Target, a VOC domain-containing protein: MEKLIHSILAVFPTPNIEETAKYYNEVMGFRMVKYLDVKEPHICLYRDRVEIILTKANSEKIYTNRELYGYGEDSYFITDNQEALQNEFISKGAKIVRPLHITDYNNLEFVLEDIDGRWIAFGMKQK

Starting binder, a nanobody: QVQLQESGGGLVQPGGSLRLSCAASGSNVSFDSMGWYRQPPGKQREWVATINKSGNPQYADSVKGRFAISRDNAKNTVYLQMNDLKPEDTAVYYCNAADLYGSSWGQGTQVTVSS

Computed backbone of the complex, before any changes:
């Protein structure tokens, strides 16, 4: 039986798509493809099987889940290489706001804050 | 504000043992997770172990089977029992405590494994 939903990608609005793309490239190792000479300029970011689309926000400030709702990450990326990934991000200058920890629902994860203030978690439930 | 205070570091011979402690104090000391990091000489800080409120631990591969993390929630204290110590375990060991809003670090305690 053919699957009808194949995958998901994140769409991240940002005040400055080139500046945010540079951060994702240099700090988090995403490769970028720029679509700047089009009606709606955007940049696609790729790493492994993950895609993020950066779009131009109509605001200088990105309001996060923490700010609007009192808690929460703005995105959760699934990885079983949490230690190696955190080490890479730290070596490239990432702001780690919650270093590797294990949650009460048994996720081993860490959380970074991106250039726009988003909290992005990287983790996986442990067996 | 929260303060984390490590203790128990020192000089030990290869194959020896040490027990580190980290006590949390301050006005808001309820943490989802507590853990240990270390910074070897000339290297970046690396994760060692973490433990949740229920006492479920996770370990870095380099210490699995040799180190044991535990916590005492009534005392807001996390422990690291380090056995079969090797020269590669020489580092400053840092306590970290995390909640929904971020994390706090201790100032570190030196562990030196040397003949």
């Amino acid at each position: 039986m053919e699957k009808l939903i194949h995958s998901i990608l994140a769409v991240f609005p940002t005040p400055n798509i080139e500046e945010t793309a540079k951060y994702y490239n240099e700090v988090m190792g995403f490769r970028m493809v720029k679509y700047l000479d089009v009606k709606e300029p955007h940049i696609c970011l790729y790493r492994d099987r993950v895609e993020i689309i950066l779009t131009k926000a109509n605001s200088e400030k990105i309001y996060t889940n923490r700010e609007l709702y009192g808690y929460g990450e703005d995105s959760y990326f699934i990885t079983d290489n949490q230690e190696a990934l955190q080490n890479e991000f730290i070596s490239k200058g990432a702001k780690i706001v919650r270093p590797l920890h294990i949650t009460d629902y048994n996720n081993l994860e860490f959380v970074l804050e991106d250039i726009d203030g988003r909290w992005i978690a990287f983790g996986m439930k442990q067996k | 504000q929260v303060q984390l205070q490590e203790s128990g570091g020192g000089l030990v011979q290869p194959g020896g043992s040490l027990r580190l402690s980290c006590a949390a104090s301050g006005s808001n000391v309820s943490f989802d997770s507590m853990g240990w990091y270390r910074q070897p000489p000339g290297k970046q800080r690396e994760w060692v172990a973490t433990i949740n409120k229920s006492g479920n631990p996770q370990y870095a591969d380099s210490v699995k089977g040799r180190f044991a993390i535990s916590r005492d929630n009534a005392k807001n204290t996390v422990y690291l029992q380090m056995n079969d110590l090797k020269p590669e375990d020489t580092a400053v060991y840092y306590c970290n405590a995390a909640d929904l809003y971020g994390s706090s670090w201790g100032q570190g305690t030196q562990v030196t494994v040397s003949s």

The site centers on target residues Val97 to Leu108, where hydrophobic side chains are interspersed with Arg98, His101 and Asp104, and on a helix running from Glu83 to Ser91. The nanobody meets it with all three CDR loops and with framework residues Tyr37, Gln44, Trp47 and Trp105. Numbering is sequential along each chain, not by an antibody scheme.

Every structure and outcome here reflects a computational prediction of the interface, and none is a laboratory measurement. Each round mutates the current lead, initially the starting nanobody, and is compared with it.

Round 1. What happens when Pro57 and Gln58, in CDR2, both change to Ala?

Result: The pair is predicted to be advantageous and becomes the current lead. Ala58 keeps glutamine's packing against target Ile102 and Leu108 but leaves Gln126, which now hydrogen bonds to the binder's Ala57 backbone. Removing proline frees a backbone NH, which may help. Binder Asn56 also gains a hydrogen bond to target Asn106, while binder Lys53 loses its backbone bond to target Asp104. Neither mutation can be credited alone.

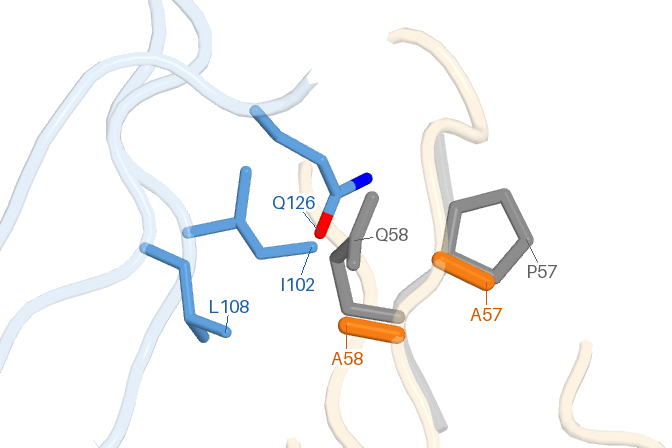
Pro57 to Ala and Gln58 to Ala, with old side chains gray, new ones orange, and target Ile102, Leu108 and Gln126 blue. Throughout, dashed lines are the polar contacts of just the one model drawn; some don't hold up in repeat predictions, and the text doesn't count them.

Round 2. How do Asn52 to Val in CDR2 and Ser103 to Phe in CDR3 fare?

Result: They score far below the current lead, with no reliably modelled complex. Asn52 had rested on target Ile102 and hydrogen bonded to the Thr103 backbone, which valine's side chain cannot do. Phenylalanine may also crowd target Val97 and Pro99, which serine only grazed.

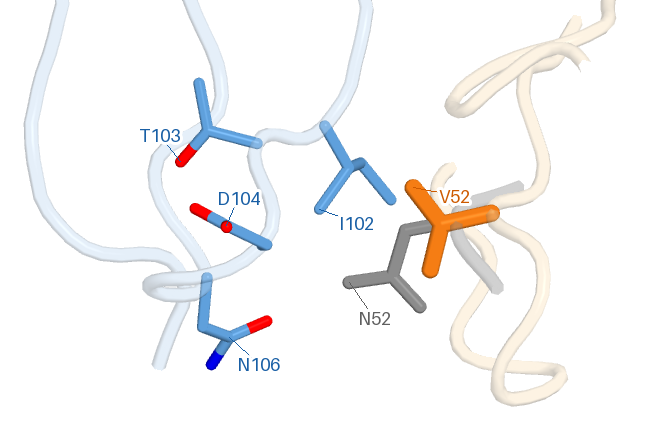
Asn52 to Val beside target Ile102, Thr103 and Asp104.

Round 3. What follows from Ser33 to Phe in CDR1, with Asn56 to Thr and Ala58 to Phe in CDR2?

Result: The predicted effect is strongly negative, and the binder's placement becomes uncertain. Ser33 had hydrogen bonded to the target's Ile102 backbone and Asn56 to target Asn106, while Ala58 lay against target Ile102 and Leu108. Aromatic rings may not fit where small residues sat.

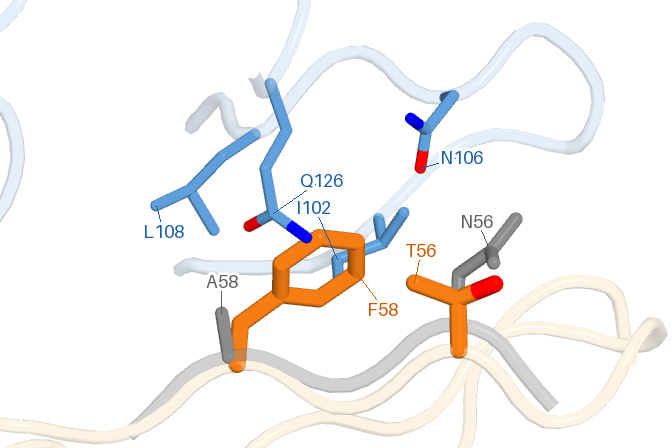
Ala58 to Phe and Asn56 to Thr, overlaid on the earlier pose, with target Ile102, Asn106 and Leu108.

Round 4. What about Ser54 to Lys and Gly55 to Leu in CDR2, plus Leu100 to Arg in CDR3?

Result: This set is predicted to boost binding, and all three mutations carry forward. Lys54 hydrogen bonds to the target's Asp104 backbone, where serine had no lasting contact. Leu100 only brushed target Trp119, whereas Arg100 lies against target Tyr71. Leu55, like the glycine before it, makes no stable contact, so the reach of the long basic side chains is the likelier explanation.

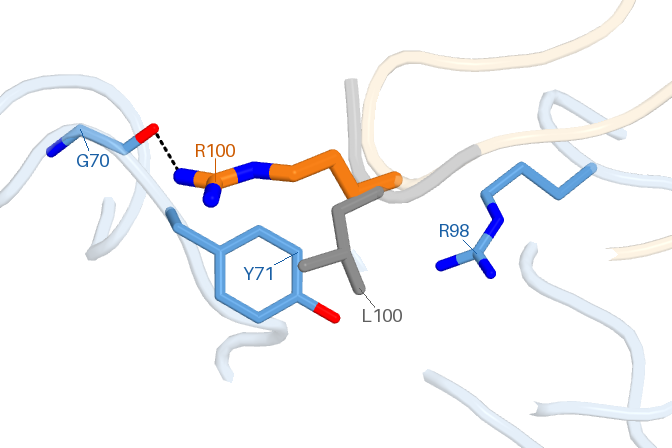
Leu100 to Arg near target Gly70, Tyr71 and Arg98.

Round 5. How does the design respond to Asp32 to Ser in CDR1, Asn52 to Asp, and Asn96 to Asp in CDR3?

Result: The combination is predicted to be severely damaging, and no dependable pose emerges. It removes a negative charge near target Asp104 but adds another at binder position 52, beside the same stretch. Asp96 also puts a charge where asparagine touched the target's nonpolar Pro99. Either new charge could be costly.

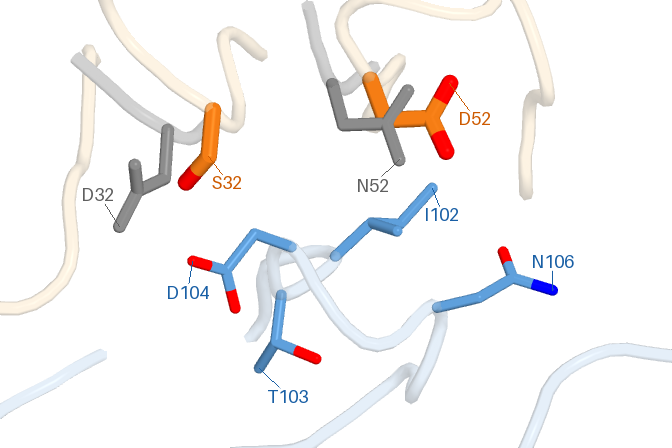
Asn52 to Asp and Asp32 to Ser around target Ile102, Thr103 and Asp104.

Round 6. What is the effect of Ala58 to Gln, Asn96 to Ile and Arg100 to Trp?

Result: The variant scores below the current lead. Gln58 regains target Gln126, Ile96 stays on target Pro99, and Trp100 stays on target Tyr71. Binder Ser33 loses its packing with target His101, while binder Tyr37 gains a hydrogen bond to target Gln86. These mixed changes do not clearly explain the decline.

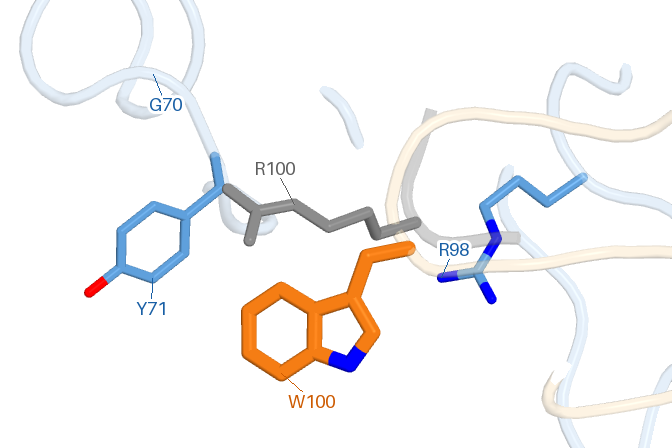
Arg100 to Trp near target Gly70, Tyr71 and Arg98.

Round 7. Where do Lys53 to Gly in CDR2, with Asn96 to Asp and Gly102 to Ala in CDR3, leave the design?

Result: They are predicted to diminish binding sharply. Position 53 is disengaged before and after, but Asp96 loses target Pro99, and Ala102 loses glycine's light contact with target Val97, Arg98 and Trp119. Framework Gln44 also releases target Asn87 and Ser91, suggesting that the binder shifts more widely.

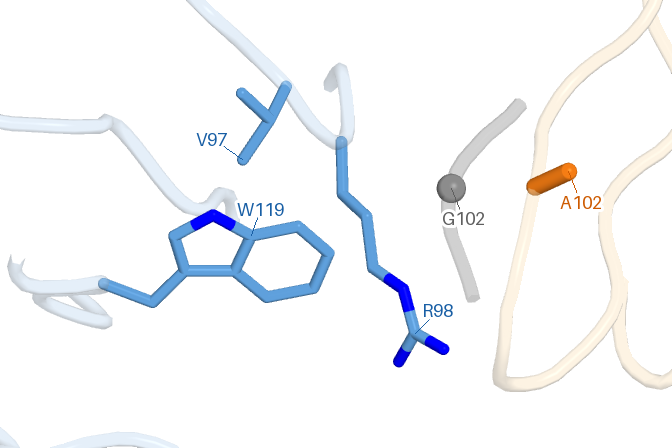
Gly102 to Ala with target Val97, Arg98 and Trp119.

Round 8. What comes of pairing Asp32 to Glu with Asp99 to Ser in CDR3?

Result: The pair is predicted to be tolerated, scoring about level, and the current lead stays. The longer Glu32 forms a salt bridge with target Arg98 and a hydrogen bond to the Asp104 backbone, but remains near that aspartate's negative charge, perhaps limiting the benefit. Ser99 preserves the bond to target Arg98, which uses the binder's backbone.

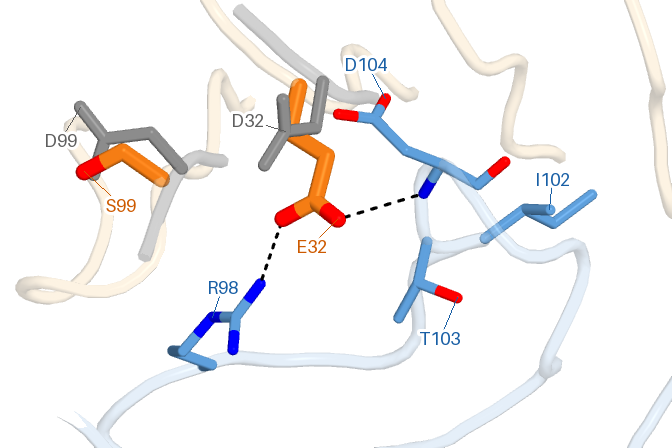
Asp32 to Glu and Asp99 to Ser with target Arg98, Thr103 and Asp104.

Round 9. How do Ser33 to Arg, Asp99 to Ser and the CDR3 mutation Tyr101 to Phe perform?

Result: They score far below the current lead. Arg33 contacts target His101, Ile102 and Thr103, but gives up serine's bond to the target backbone and brings positive charge near target Arg98. It is the likeliest cause, since Ser99 keeps its backbone bond and Phe101, like tyrosine, only skims the target.

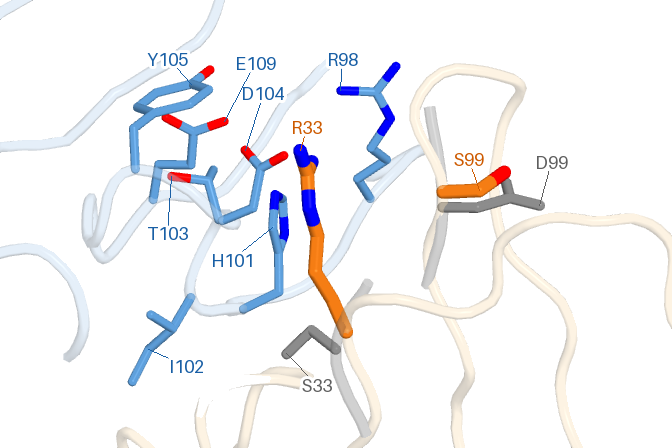
Ser33 to Arg and Asp99 to Ser among target Arg98, His101, Ile102 and Thr103.

Round 10. What if Asn52 changes to Gln, Tyr101 to Asn and Gly102 to Glu?

Result: A large negative effect is predicted. Gln52 still touches target Ile102 but loses the hydrogen bond to the Thr103 backbone, suggesting that the amide's reach matters. Binder Lys54 loses its bond to target Asp104, and both mutated CDR3 residues lose their faint contacts.

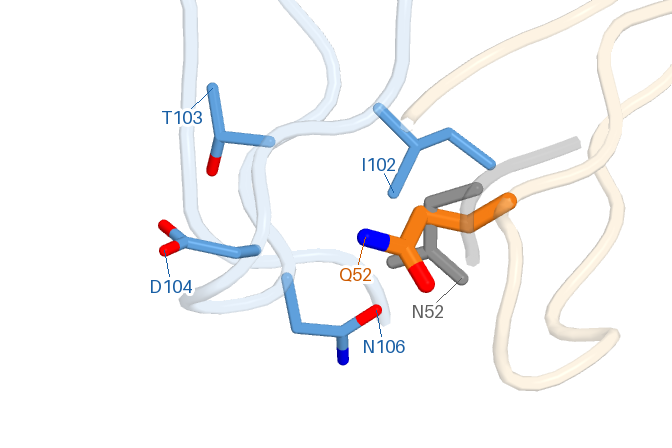
Asn52 to Gln beside target Ile102, Thr103 and Asp104.

Round 11. What do Asn52 to Tyr, Asn96 to Leu and Asp99 to Glu do together?

Result: They are predicted to be highly damaging, leaving no trustworthy structure to inspect. Tyrosine may be too bulky for asparagine's place by target Ile102 and Thr103, though the mutations beside target Pro99 and Arg98 could contribute.

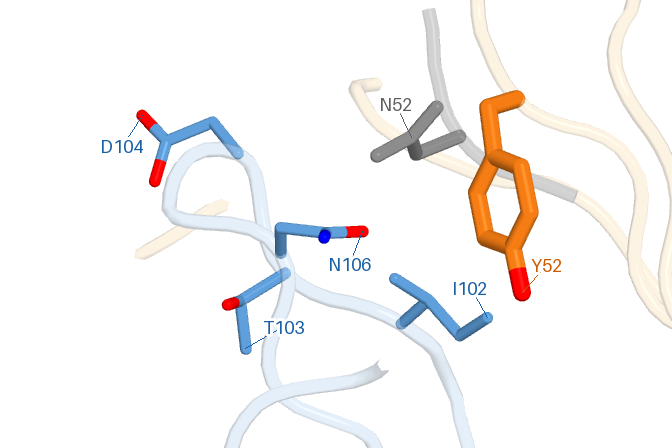
Asn52 to Tyr beside target Ile102, Thr103 and Asn106.

Round 12. How does CDR3 take Asp99 to Tyr with Arg100 to Met?

Result: The predicted effect is neutral, and neither is kept. Tyr99 retains the backbone bond to target Arg98, and Met100 replaces arginine against target Tyr71. Neither contact appears to need a charged binder side chain.

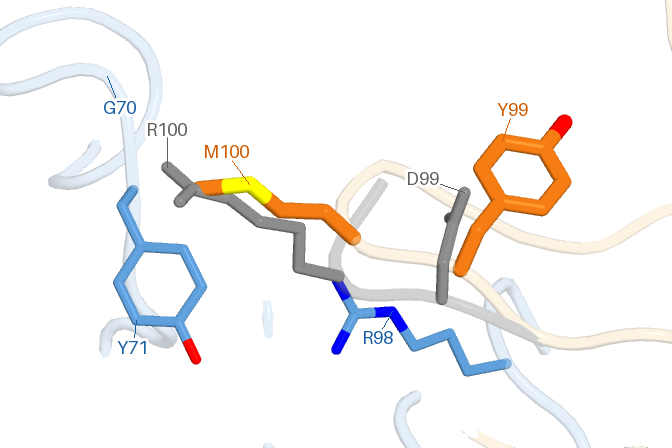
Asp99 to Tyr and Arg100 to Met near target Tyr71 and Arg98.

Round 13. What does Ala98 to Val, in CDR3, do alone?

Result: It is predicted to boost binding and joins the current lead. Valine keeps alanine's contact with target His101 and also reaches target Arg98, plausibly filling a small gap with its extra methyl groups. Binder Tyr37 gains a hydrogen bond to target Gln86 and binder Ser103 settles against target Pro99, although binder Asn56 loses its packing with target Asn106.

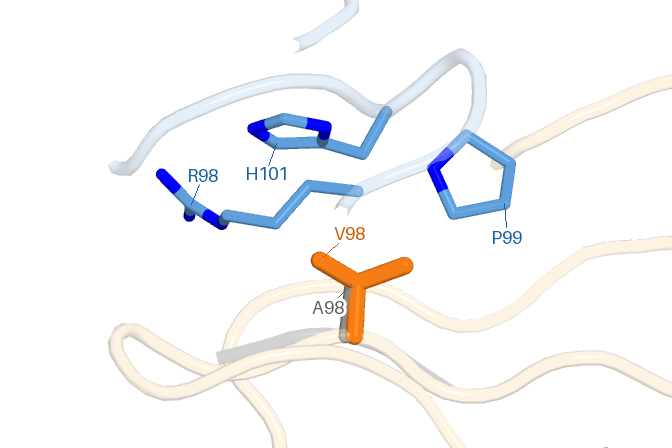
Ala98 to Val with target Arg98, Pro99 and His101.

Round 14. How do Asn52 to Lys and Ala58 to Phe fare?

Result: The pair scores far below the current lead and cannot be placed on the target with confidence. Both original residues touched target Ile102, so larger replacements may crowd it, and lysine probably sacrifices the bond to the target's Thr103 backbone.

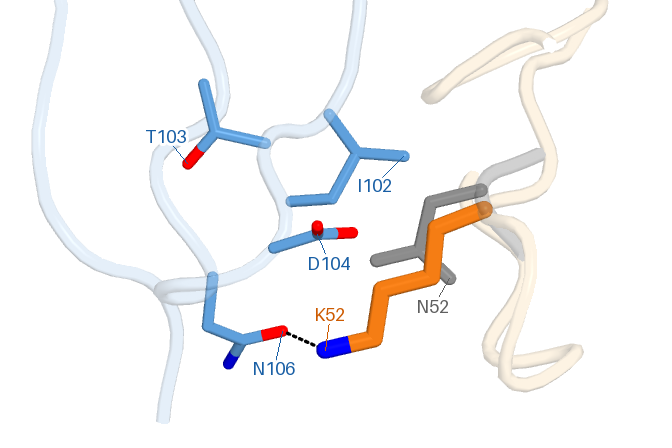
Asn52 to Lys beside target Ile102, Thr103 and Asp104.

Round 15. What happens with Asp32 to Glu by itself?

Result: It is predicted to be tolerated, with no real gain, and is not kept. Aspartate only grazed target Ile102. Glutamate forms a salt bridge with target Arg98 and bonds to the Asp104 backbone, but repulsion from the Asp104 side chain may cancel those gains.

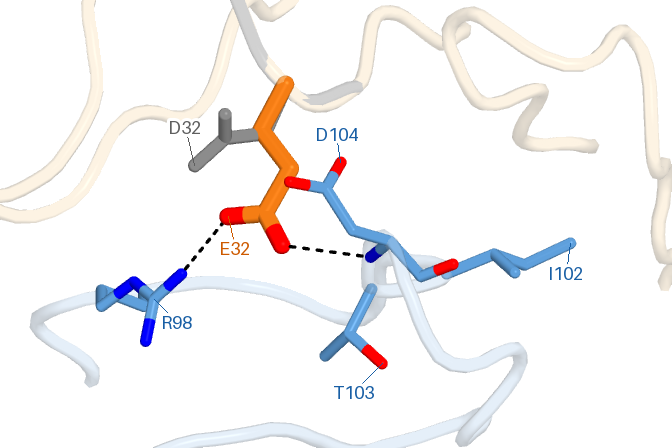
Asp32 to Glu with target Arg98, Thr103 and Asp104.

Round 16. What is the effect of Gly102 to Asp?

Result: It is predicted to diminish binding, so glycine stays. The light contacts with target Val97, Arg98 and Trp119 disappear, and no salt bridge to Arg98 forms. Neighboring binder residues gain hydrogen bonds, but Ser103 comes off target Pro99. The loop may depend on glycine's small size or flexibility.

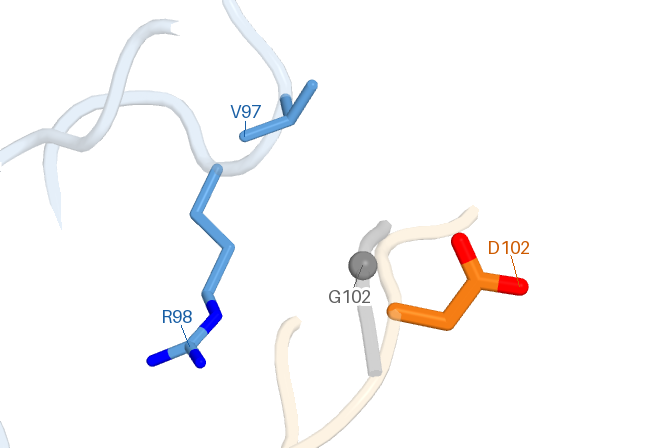
Gly102 to Asp near target Val97 and Arg98.

The best design comes from round 13 and scores far above the start, with a confidently predicted interface. It carries Ser54 to Lys, Gly55 to Leu, Pro57 to Ala, Gln58 to Ala, Ala98 to Val and Leu100 to Arg.

Final sequence: QVQLQESGGGLVQPGGSLRLSCAASGSNVSFDSMGWYRQPPGKQREWVATINKKLNAAYADSVKGRFAISRDNAKNTVYLQMNDLKPEDTAVYYCNAVDRYGSSWGQGTQVTVSS

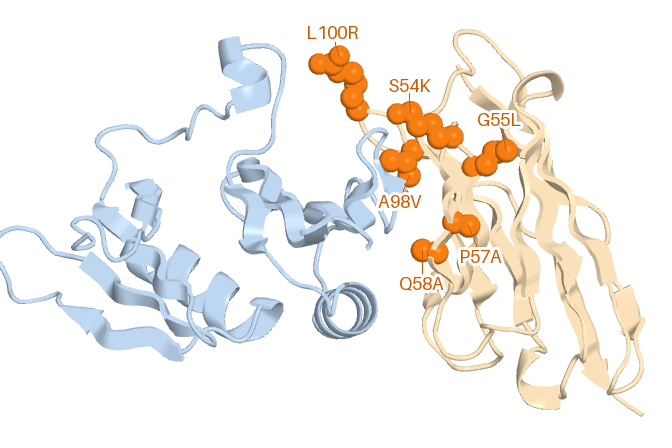
The final complex, with the target pale blue, the binder pale orange and the mutated side chains as orange spheres.

The predictions favor a binder that follows the target's Arg98 to Leu108 stretch closely and hydrogen bonds to its backbone. Framework Tyr37 and Trp105 cover target Pro99, binder Trp47 covers target Leu100 and Leu108, and binder Gln44 holds the helix.

In the binder's loops, they favor compact hydrogen-bonding residues at Ser33 and Asn52, a small residue at 58, and valine at 98, the only gain traced to a single mutation. Ala57, Lys54 and a long side chain at 100 belong to favorable combinations, while position 99, which bonds through its backbone, accepts varied side chains.

They argue against replacing binder Gly102 or Asn52, changing Asn96, or adding bulk at 33 or 58, although among these only Gly102 was mutated alone. An added salt bridge to target Arg98 offers little predicted benefit when its acidic partner also sits beside target Asp104.